Side-chain replacements in a minibinder against a putative pre-16S rRNA nuclease

The target, a putative pre-16S rRNA nuclease from Actinomycetes, or possibly one domain of it: MILNNILSIDFGERYLGIAVRTEKTSIPIPINVVDSKNDEPISVVKKYVNEYQIQLIVIGYPIGLNNSKNRMTNLVDQFINELDTLNLEVHKIDERLSSKLFNNNKSDRIDDLSALEILESYLSQNE

The starting minibinder, 65 residues long: MSEELRDKLDAVMILFASAYKSYQKLRKSGGEEARYHADRVKQFAPRGMKLFKIFLEELEEEEAQ

The binder meets the site with two helices. Its Ile14 and Leu15 in helix 1, and Arg47 and Leu51 in helix 2, cover a target loop carrying Thr25, Ile27 and Ile29. Helix 2 also lies against a helical surface that includes target Phe102, Leu113, Leu116, Glu117 and Glu120, while lysines on helix 1 pair with target Asp108 and Asp112.

However plausible, the structures and binding effects described here are computed, not measured. Each step makes one or two replacements in the parent, the best design so far, and is compared with it.

1. Basically, Ala11 to Asn pushes predicted binding far downward. In the parent, this helix 1 alanine just grazes target Thr25 and Ile29; with asparagine, the binder cannot be placed reliably on the target. A larger, polar side chain probably fits badly so near the loop, where it could shed water without gaining hydrogen bonds in return. The starting design remains the parent.

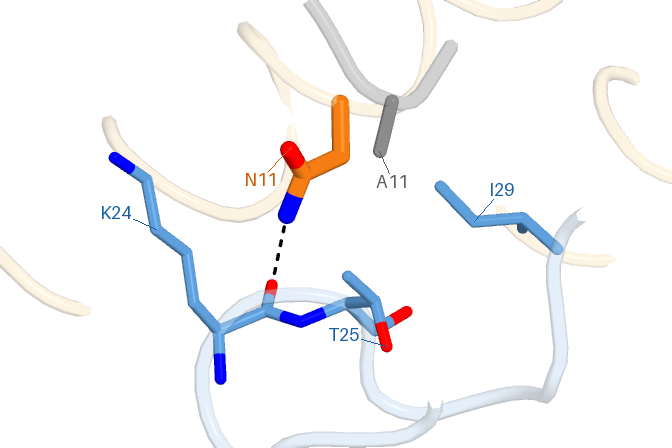
Binder Ala11 to Asn near target Lys24, Thr25 and Ile29, with the old side chain in gray, the new one in orange and target residues in blue. Dashes in these pictures mark polar contacts in a single prediction; the description keeps to bonds found in a majority of the models.

2. Once Arg47 to Tyr is introduced, the design is predicted to become a much weaker binder. The arginine, on helix 2, rests against target Ile27, whereas the variant has no dependable bound structure. Arginine can lay its flexible carbon chain along a hydrophobic residue and keep its charged tip free, which a rigid ring may be unable to imitate. Arg47 stays.

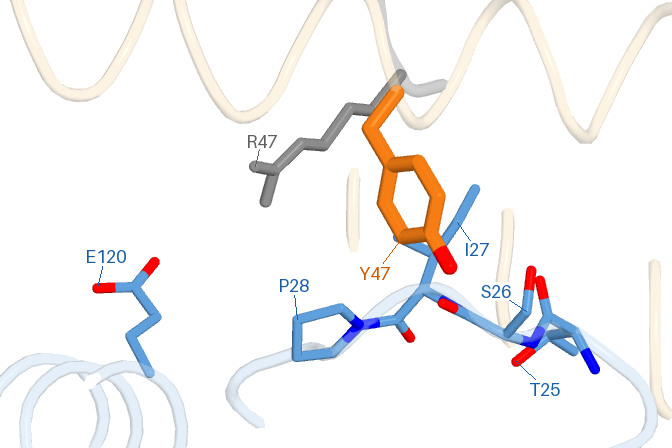
Binder Arg47 to Tyr, overlaid on the parent's pose, with target Thr25, Ile27, Pro28 and Glu120.

3. For Lys28 to Arg together with Arg47 to Ala, the computed consequence is that binding worsens greatly. Binder Lys28, on helix 1, forms a salt bridge with target Asp108 in the parent, and Arg47 covers target Ile27. The variant's placement is too uncertain to reveal new contacts. Shortening residue 47 is the more drastic chemical change, but the two effects cannot be separated. Neither replacement is kept.

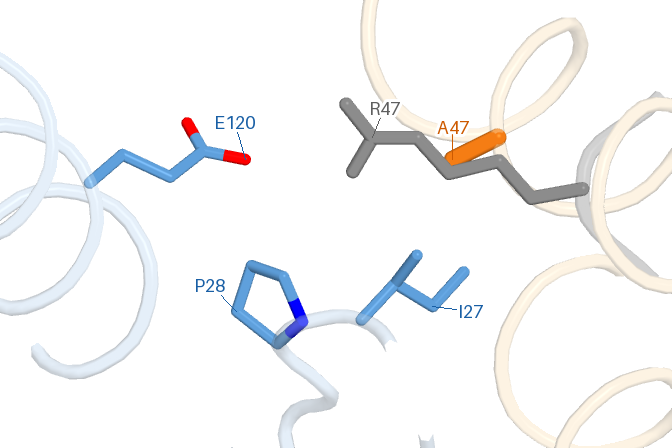
Binder Arg47 to Ala beside target Ile27, Pro28 and Glu120.

4. Glu33 to Met with Gln43 to Arg drives expected binding sharply downward. Both sit on helix 2, where the parent's Glu33 leans on target Phe102 and its Gln43 hydrogen-bonds to target Glu120. Methionine by a ring and arginine by an acid look reasonable on paper, yet no convincing complex emerges, so the contacts offer no explanation. The parent is unchanged.

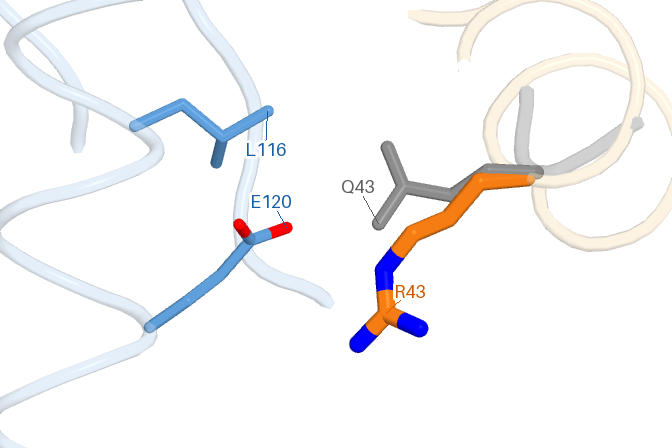
Binder Gln43 to Arg, superimposed on the parent's pose, with target Leu116 and Glu120.

5. With Glu33 to Asp alone, the design becomes a far weaker binder in the prediction. Aspartate keeps the charge but is one methylene shorter than the glutamate that reaches target Phe102, and the variant's position on the target is uncertain. Negative charge is apparently not enough here, and reach may matter. Glu33 is retained.

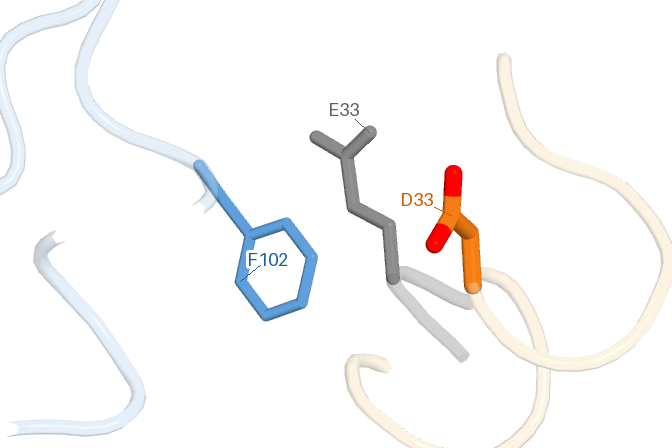
Binder Glu33 to Asp, laid over the parent's pose next to target Phe102.

6. In the case of Asp7 to Glu, predicted binding improves greatly. The helix 1 aspartate only brushes target Lys24. Glutamate packs against that lysine and forms a salt bridge with it, hydrogen-bonds to target Thr22 and contacts target Tyr52. Binder Ala11 also settles against target Thr25. The extra methylene seems to bring the carboxylate within reach of its partners. This variant becomes the parent.

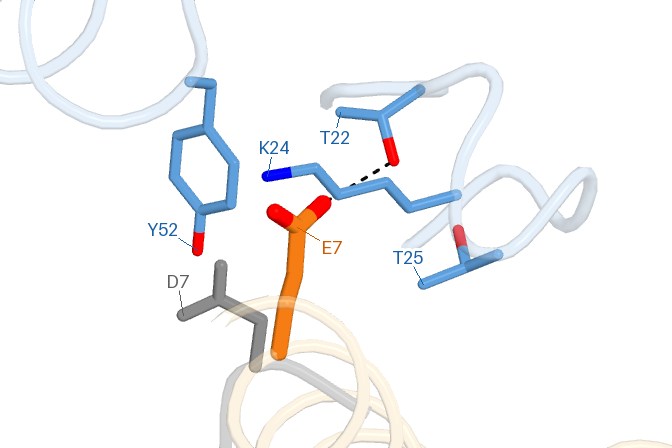
Binder Asp7 to Glu among target Thr22, Lys24, Thr25 and Tyr52.

7. Taken together, Glu4 to Asp and Ile14 to Met push modelled binding downward. On helix 1, residue 4 keeps its packing against target Lys24 and adds a salt bridge to it. Residue 14 still touches target Ile29 but trades target Pro30 for Ile31. Flexible methionine may fit this loop less snugly than branched isoleucine, though either replacement could be responsible. Despite the added salt bridge, the pair is dropped.

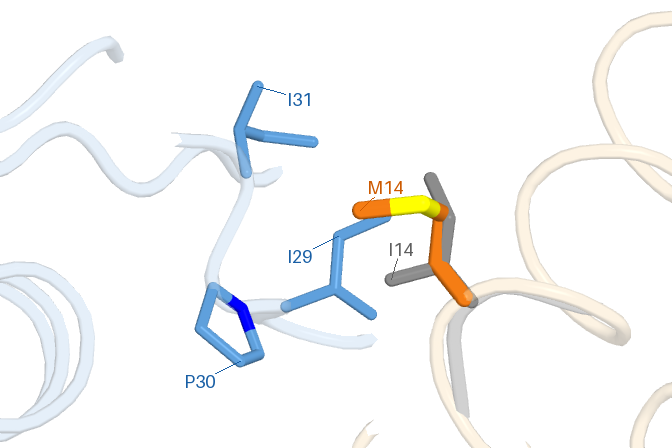
Binder Ile14 to Met against target Ile29, Pro30 and Ile31.

8. Once Asp10 to Lys is introduced, the binder is expected to hold on far more weakly. Asp10, on helix 1, has no lasting contact with the target, and the variant yields no trustworthy pose, so contacts do not account for the loss. The charge reversal might upset the local electrostatic balance, within the binder or toward the target. The parent keeps Asp10.

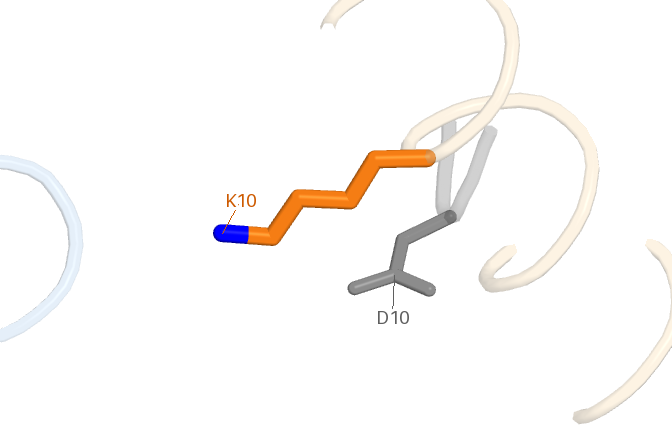
Binder Asp10 to Lys, with no target residue near enough to draw.

9. The predicted consequence of Glu32 to Lys plus Gln43 to Gly is that binding worsens greatly. On helix 2, residue 32 loses a faint contact with target Phe102, and residue 43 exchanges its hydrogen bond to target Glu120 for a light touch on target Leu113. The whole binder shifts: its Leu15 moves from target Ile27 to Pro30, its Glu33 and Tyr36 pick up target Arg109, and its Glu7 lets go of target Thr22 and Tyr52. Glycine may loosen the helix, but its effect is not isolated. Both replacements are discarded.

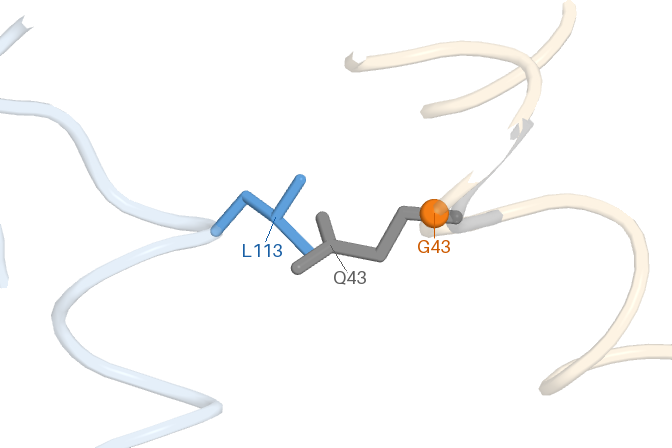
Binder Gln43 to Gly near target Leu113, with the parent laid onto the variant's pose.

10. Glu7 to Asp combined with Glu57 to Lys sends computed binding steeply downward. Shortened again, binder residue 7 gives up its hydrogen bond to target Thr22, its packing on Tyr52 and its salt bridge to Lys24, which it now only skims. Binder residue 57, late in helix 2, makes no steady target contact in either form. The contacts therefore point to position 7, and the parent stands.

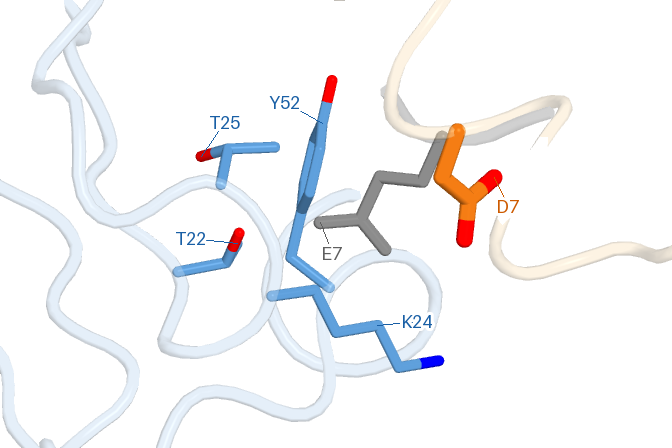
Binder Glu7 to Asp with target Thr22, Lys24, Thr25 and Tyr52.

11. When Glu57 to Lys is introduced by itself, the design is predicted to bind about as tightly as the parent. Neither side chain engages the target, although binder Glu7 gains some packing on target Thr22. Since this charge reversal is tolerated, the loss in step 10 can reasonably be assigned to shortening Glu7. Lys57 is not carried forward.

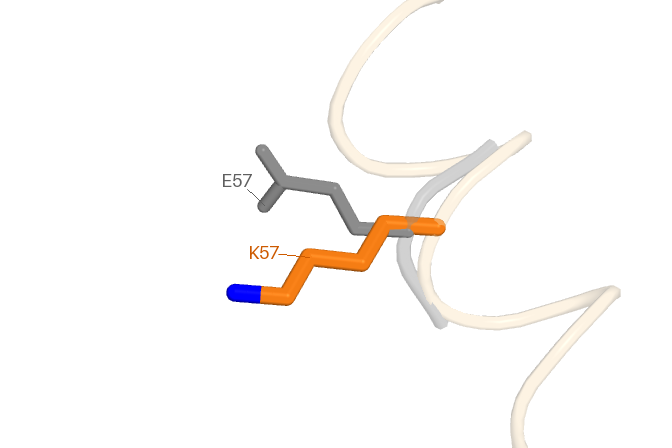
Binder Glu57 to Lys, with no target residue within drawing distance.

12. For Arg35 to Glu with His37 to Tyr, the modelled result is that binding improves. Neither helix 2 residue touches the target steadily in the parent. Glu35 still does not, while Tyr37 lightly meets target Phe102, Ile110 and Leu113, and binder Glu7 gains packing on target Thr22. The larger ring may begin to fill a hydrophobic gap, or Glu35 may improve the binder's charge balance; the credit belongs to the pair. Both enter the new parent.

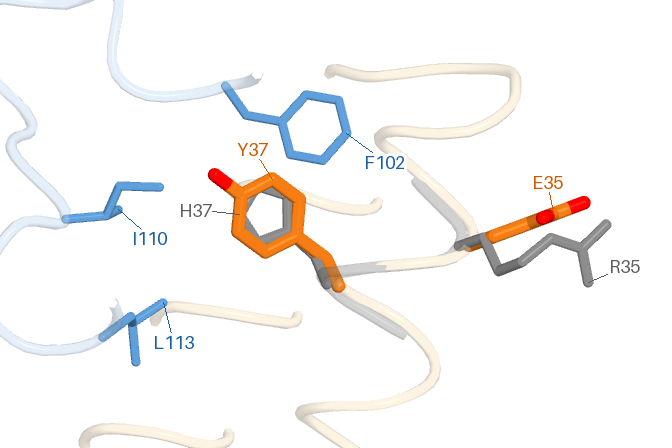
Binder His37 to Tyr and Arg35 to Glu, with target Phe102, Ile110 and Leu113.

13. Basically, Glu4 to Trp plus Arg40 to Lys pushes predicted binding a long way downward. Tryptophan lies against target Lys24, as glutamate does. On helix 2, Arg40 packs against target Leu116 and forms a salt bridge with Glu120, whereas lysine does neither and merely grazes target Leu113. Binder Glu7 also loses its packing on target Thr22. Lysine may lack the reach and broad charged head needed here, although Trp4 could contribute to the loss. Neither is adopted.

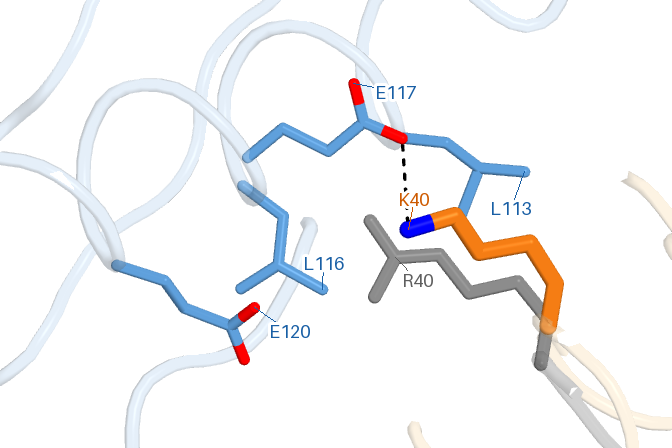
Binder Arg40 to Lys facing target Leu113, Leu116, Glu117 and Glu120.

14. Once Asp10 to Lys is introduced into the present parent, the design becomes a much weaker predicted binder. As in step 8, the aspartate has no steady target partner and the lysine variant cannot be positioned with confidence. The repeat suggests that the preference holds with or without Glu35 and Tyr37, though its cause stays unclear. Asp10 remains.

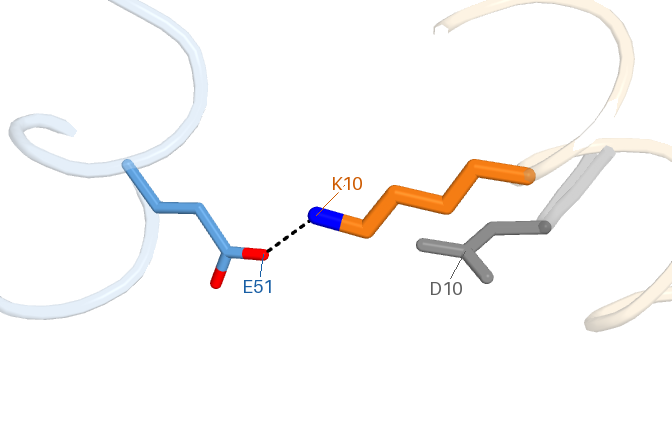
Binder Asp10 to Lys, shown with target Glu51.

15. With Glu33 to Phe, the expected consequence is that binding worsens sharply. The new ring leaves target Phe102, the glutamate's partner, and lies against target Asn104 and Asn105. Binder Arg40 gains a salt bridge to target Glu117, but binder Lys25 loses its salt bridge, packing and backbone hydrogen bond with target Asp108. Read alongside steps 4 and 5, this suggests that glutamate's combination of length and charge suits position 33. The parent is retained.

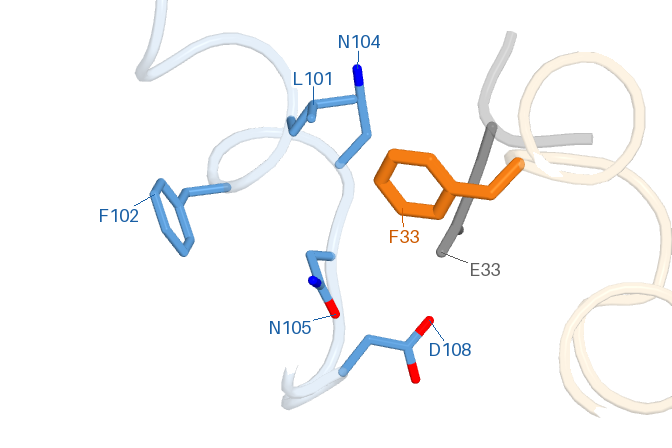
Binder Glu33 to Phe near target Phe102, Asn104, Asn105 and Asp108.

16. Pro46 to Ala pushes computed binding upward. Neither residue has a steady target contact, and the only change elsewhere is that binder Lys25 stops packing on target Ile110, so the contacts do not explain the gain. Proline lacks the backbone amide hydrogen that a helix uses for hydrogen bonding. Alanine probably steadies helix 2 between the interface residues Phe44 and Arg47. This variant becomes the parent.

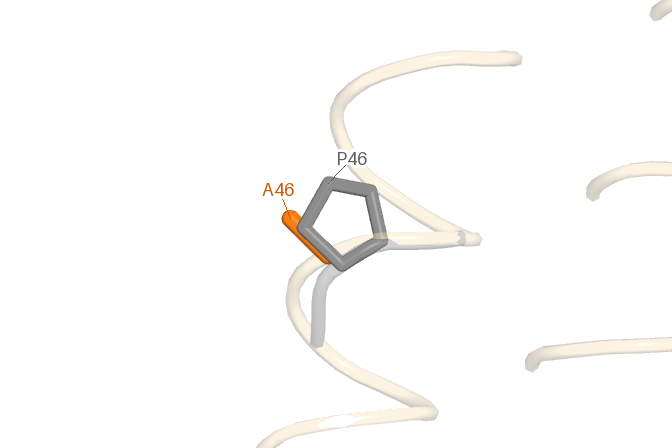
Binder Pro46 to Ala, with no target residue close enough to show.

17. After Tyr36 to Arg is introduced, the design is predicted to be a weaker binder. The helix 2 tyrosine packs against target Ser98, Ser99, Phe102 and Glu117, and hydrogen-bonds to the last. Arginine forms a salt bridge with Glu117, hydrogen-bonds to the Ser99 backbone and touches Ser99 and Leu101, but leaves Ser98 and Phe102. Binder Lys25 regains target Ile110 while losing its salt bridge to Asp108. The new polar contacts apparently do not make up for the ring's packing, and Tyr36 stays.

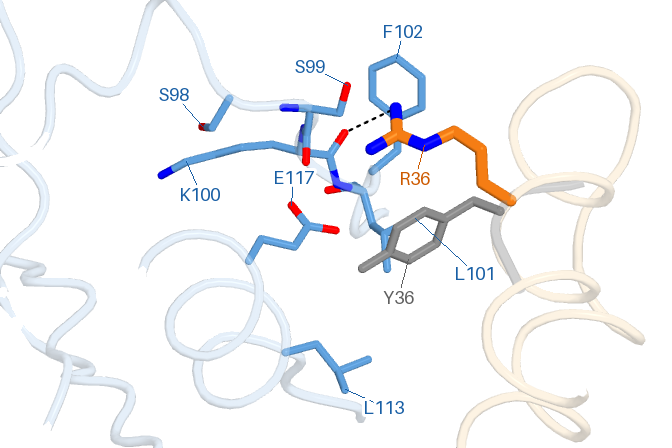
Binder Tyr36 to Arg among target Ser98, Ser99, Leu101, Phe102 and Glu117.

The best design overall is the variant from step 16, which carries Asp7 to Glu, Arg35 to Glu, His37 to Tyr and Pro46 to Ala. Its interface is modelled with confidence, and it is predicted to bind far better than the starting design.

Its sequence: MSEELREKLDAVMILFASAYKSYQKLRKSGGEEAEYYADRVKQFAARGMKLFKIFLEELEEEEAQ

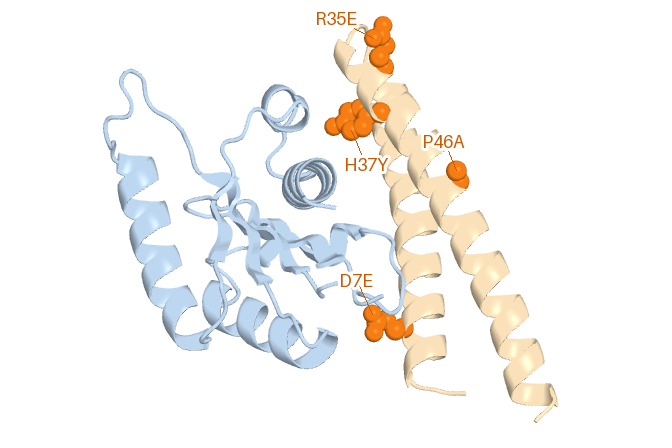
The whole final complex, with the target in pale blue, the binder in pale orange and the side chains that differ from the start as orange spheres.

Along the target stretch from Thr22 to Pro30, the predictions favor a long acidic side chain beside a hydrophobic face. Binder Glu7 reaches target Thr22, Lys24 and nearby Tyr52, with binder Glu4 and Lys8 also meeting Lys24. A small Ala11 and the larger Ile14, Leu15 and Leu51 cover the loop, and binder Phe44 spans target Pro30, Leu113 and Leu116.

Across the rest of the site, they favor side chains that combine packing with polarity: binder Glu33 against target Phe102, Tyr36 between target Phe102 and Glu117, and Arg40 and Arg47 resting on hydrophobic residues while pairing with target Glu120. Binder Lys25 and Lys28 supply positive charge for target Asp108. Outside the main contacts, the binder fares best in the models with Asp10, a helix-friendly Ala46, and Glu35 with Tyr37, while position 57 accepts either glutamate or lysine.

The predictions argue against shortening binder Glu7 or Glu33, and against Lys10, Asn11, Phe33, Arg36 or Tyr47. Replacements at Glu4, Ile14, Lys28, Glu32, Arg40 and Gln43 also call for caution, although each is tested only as part of a pair.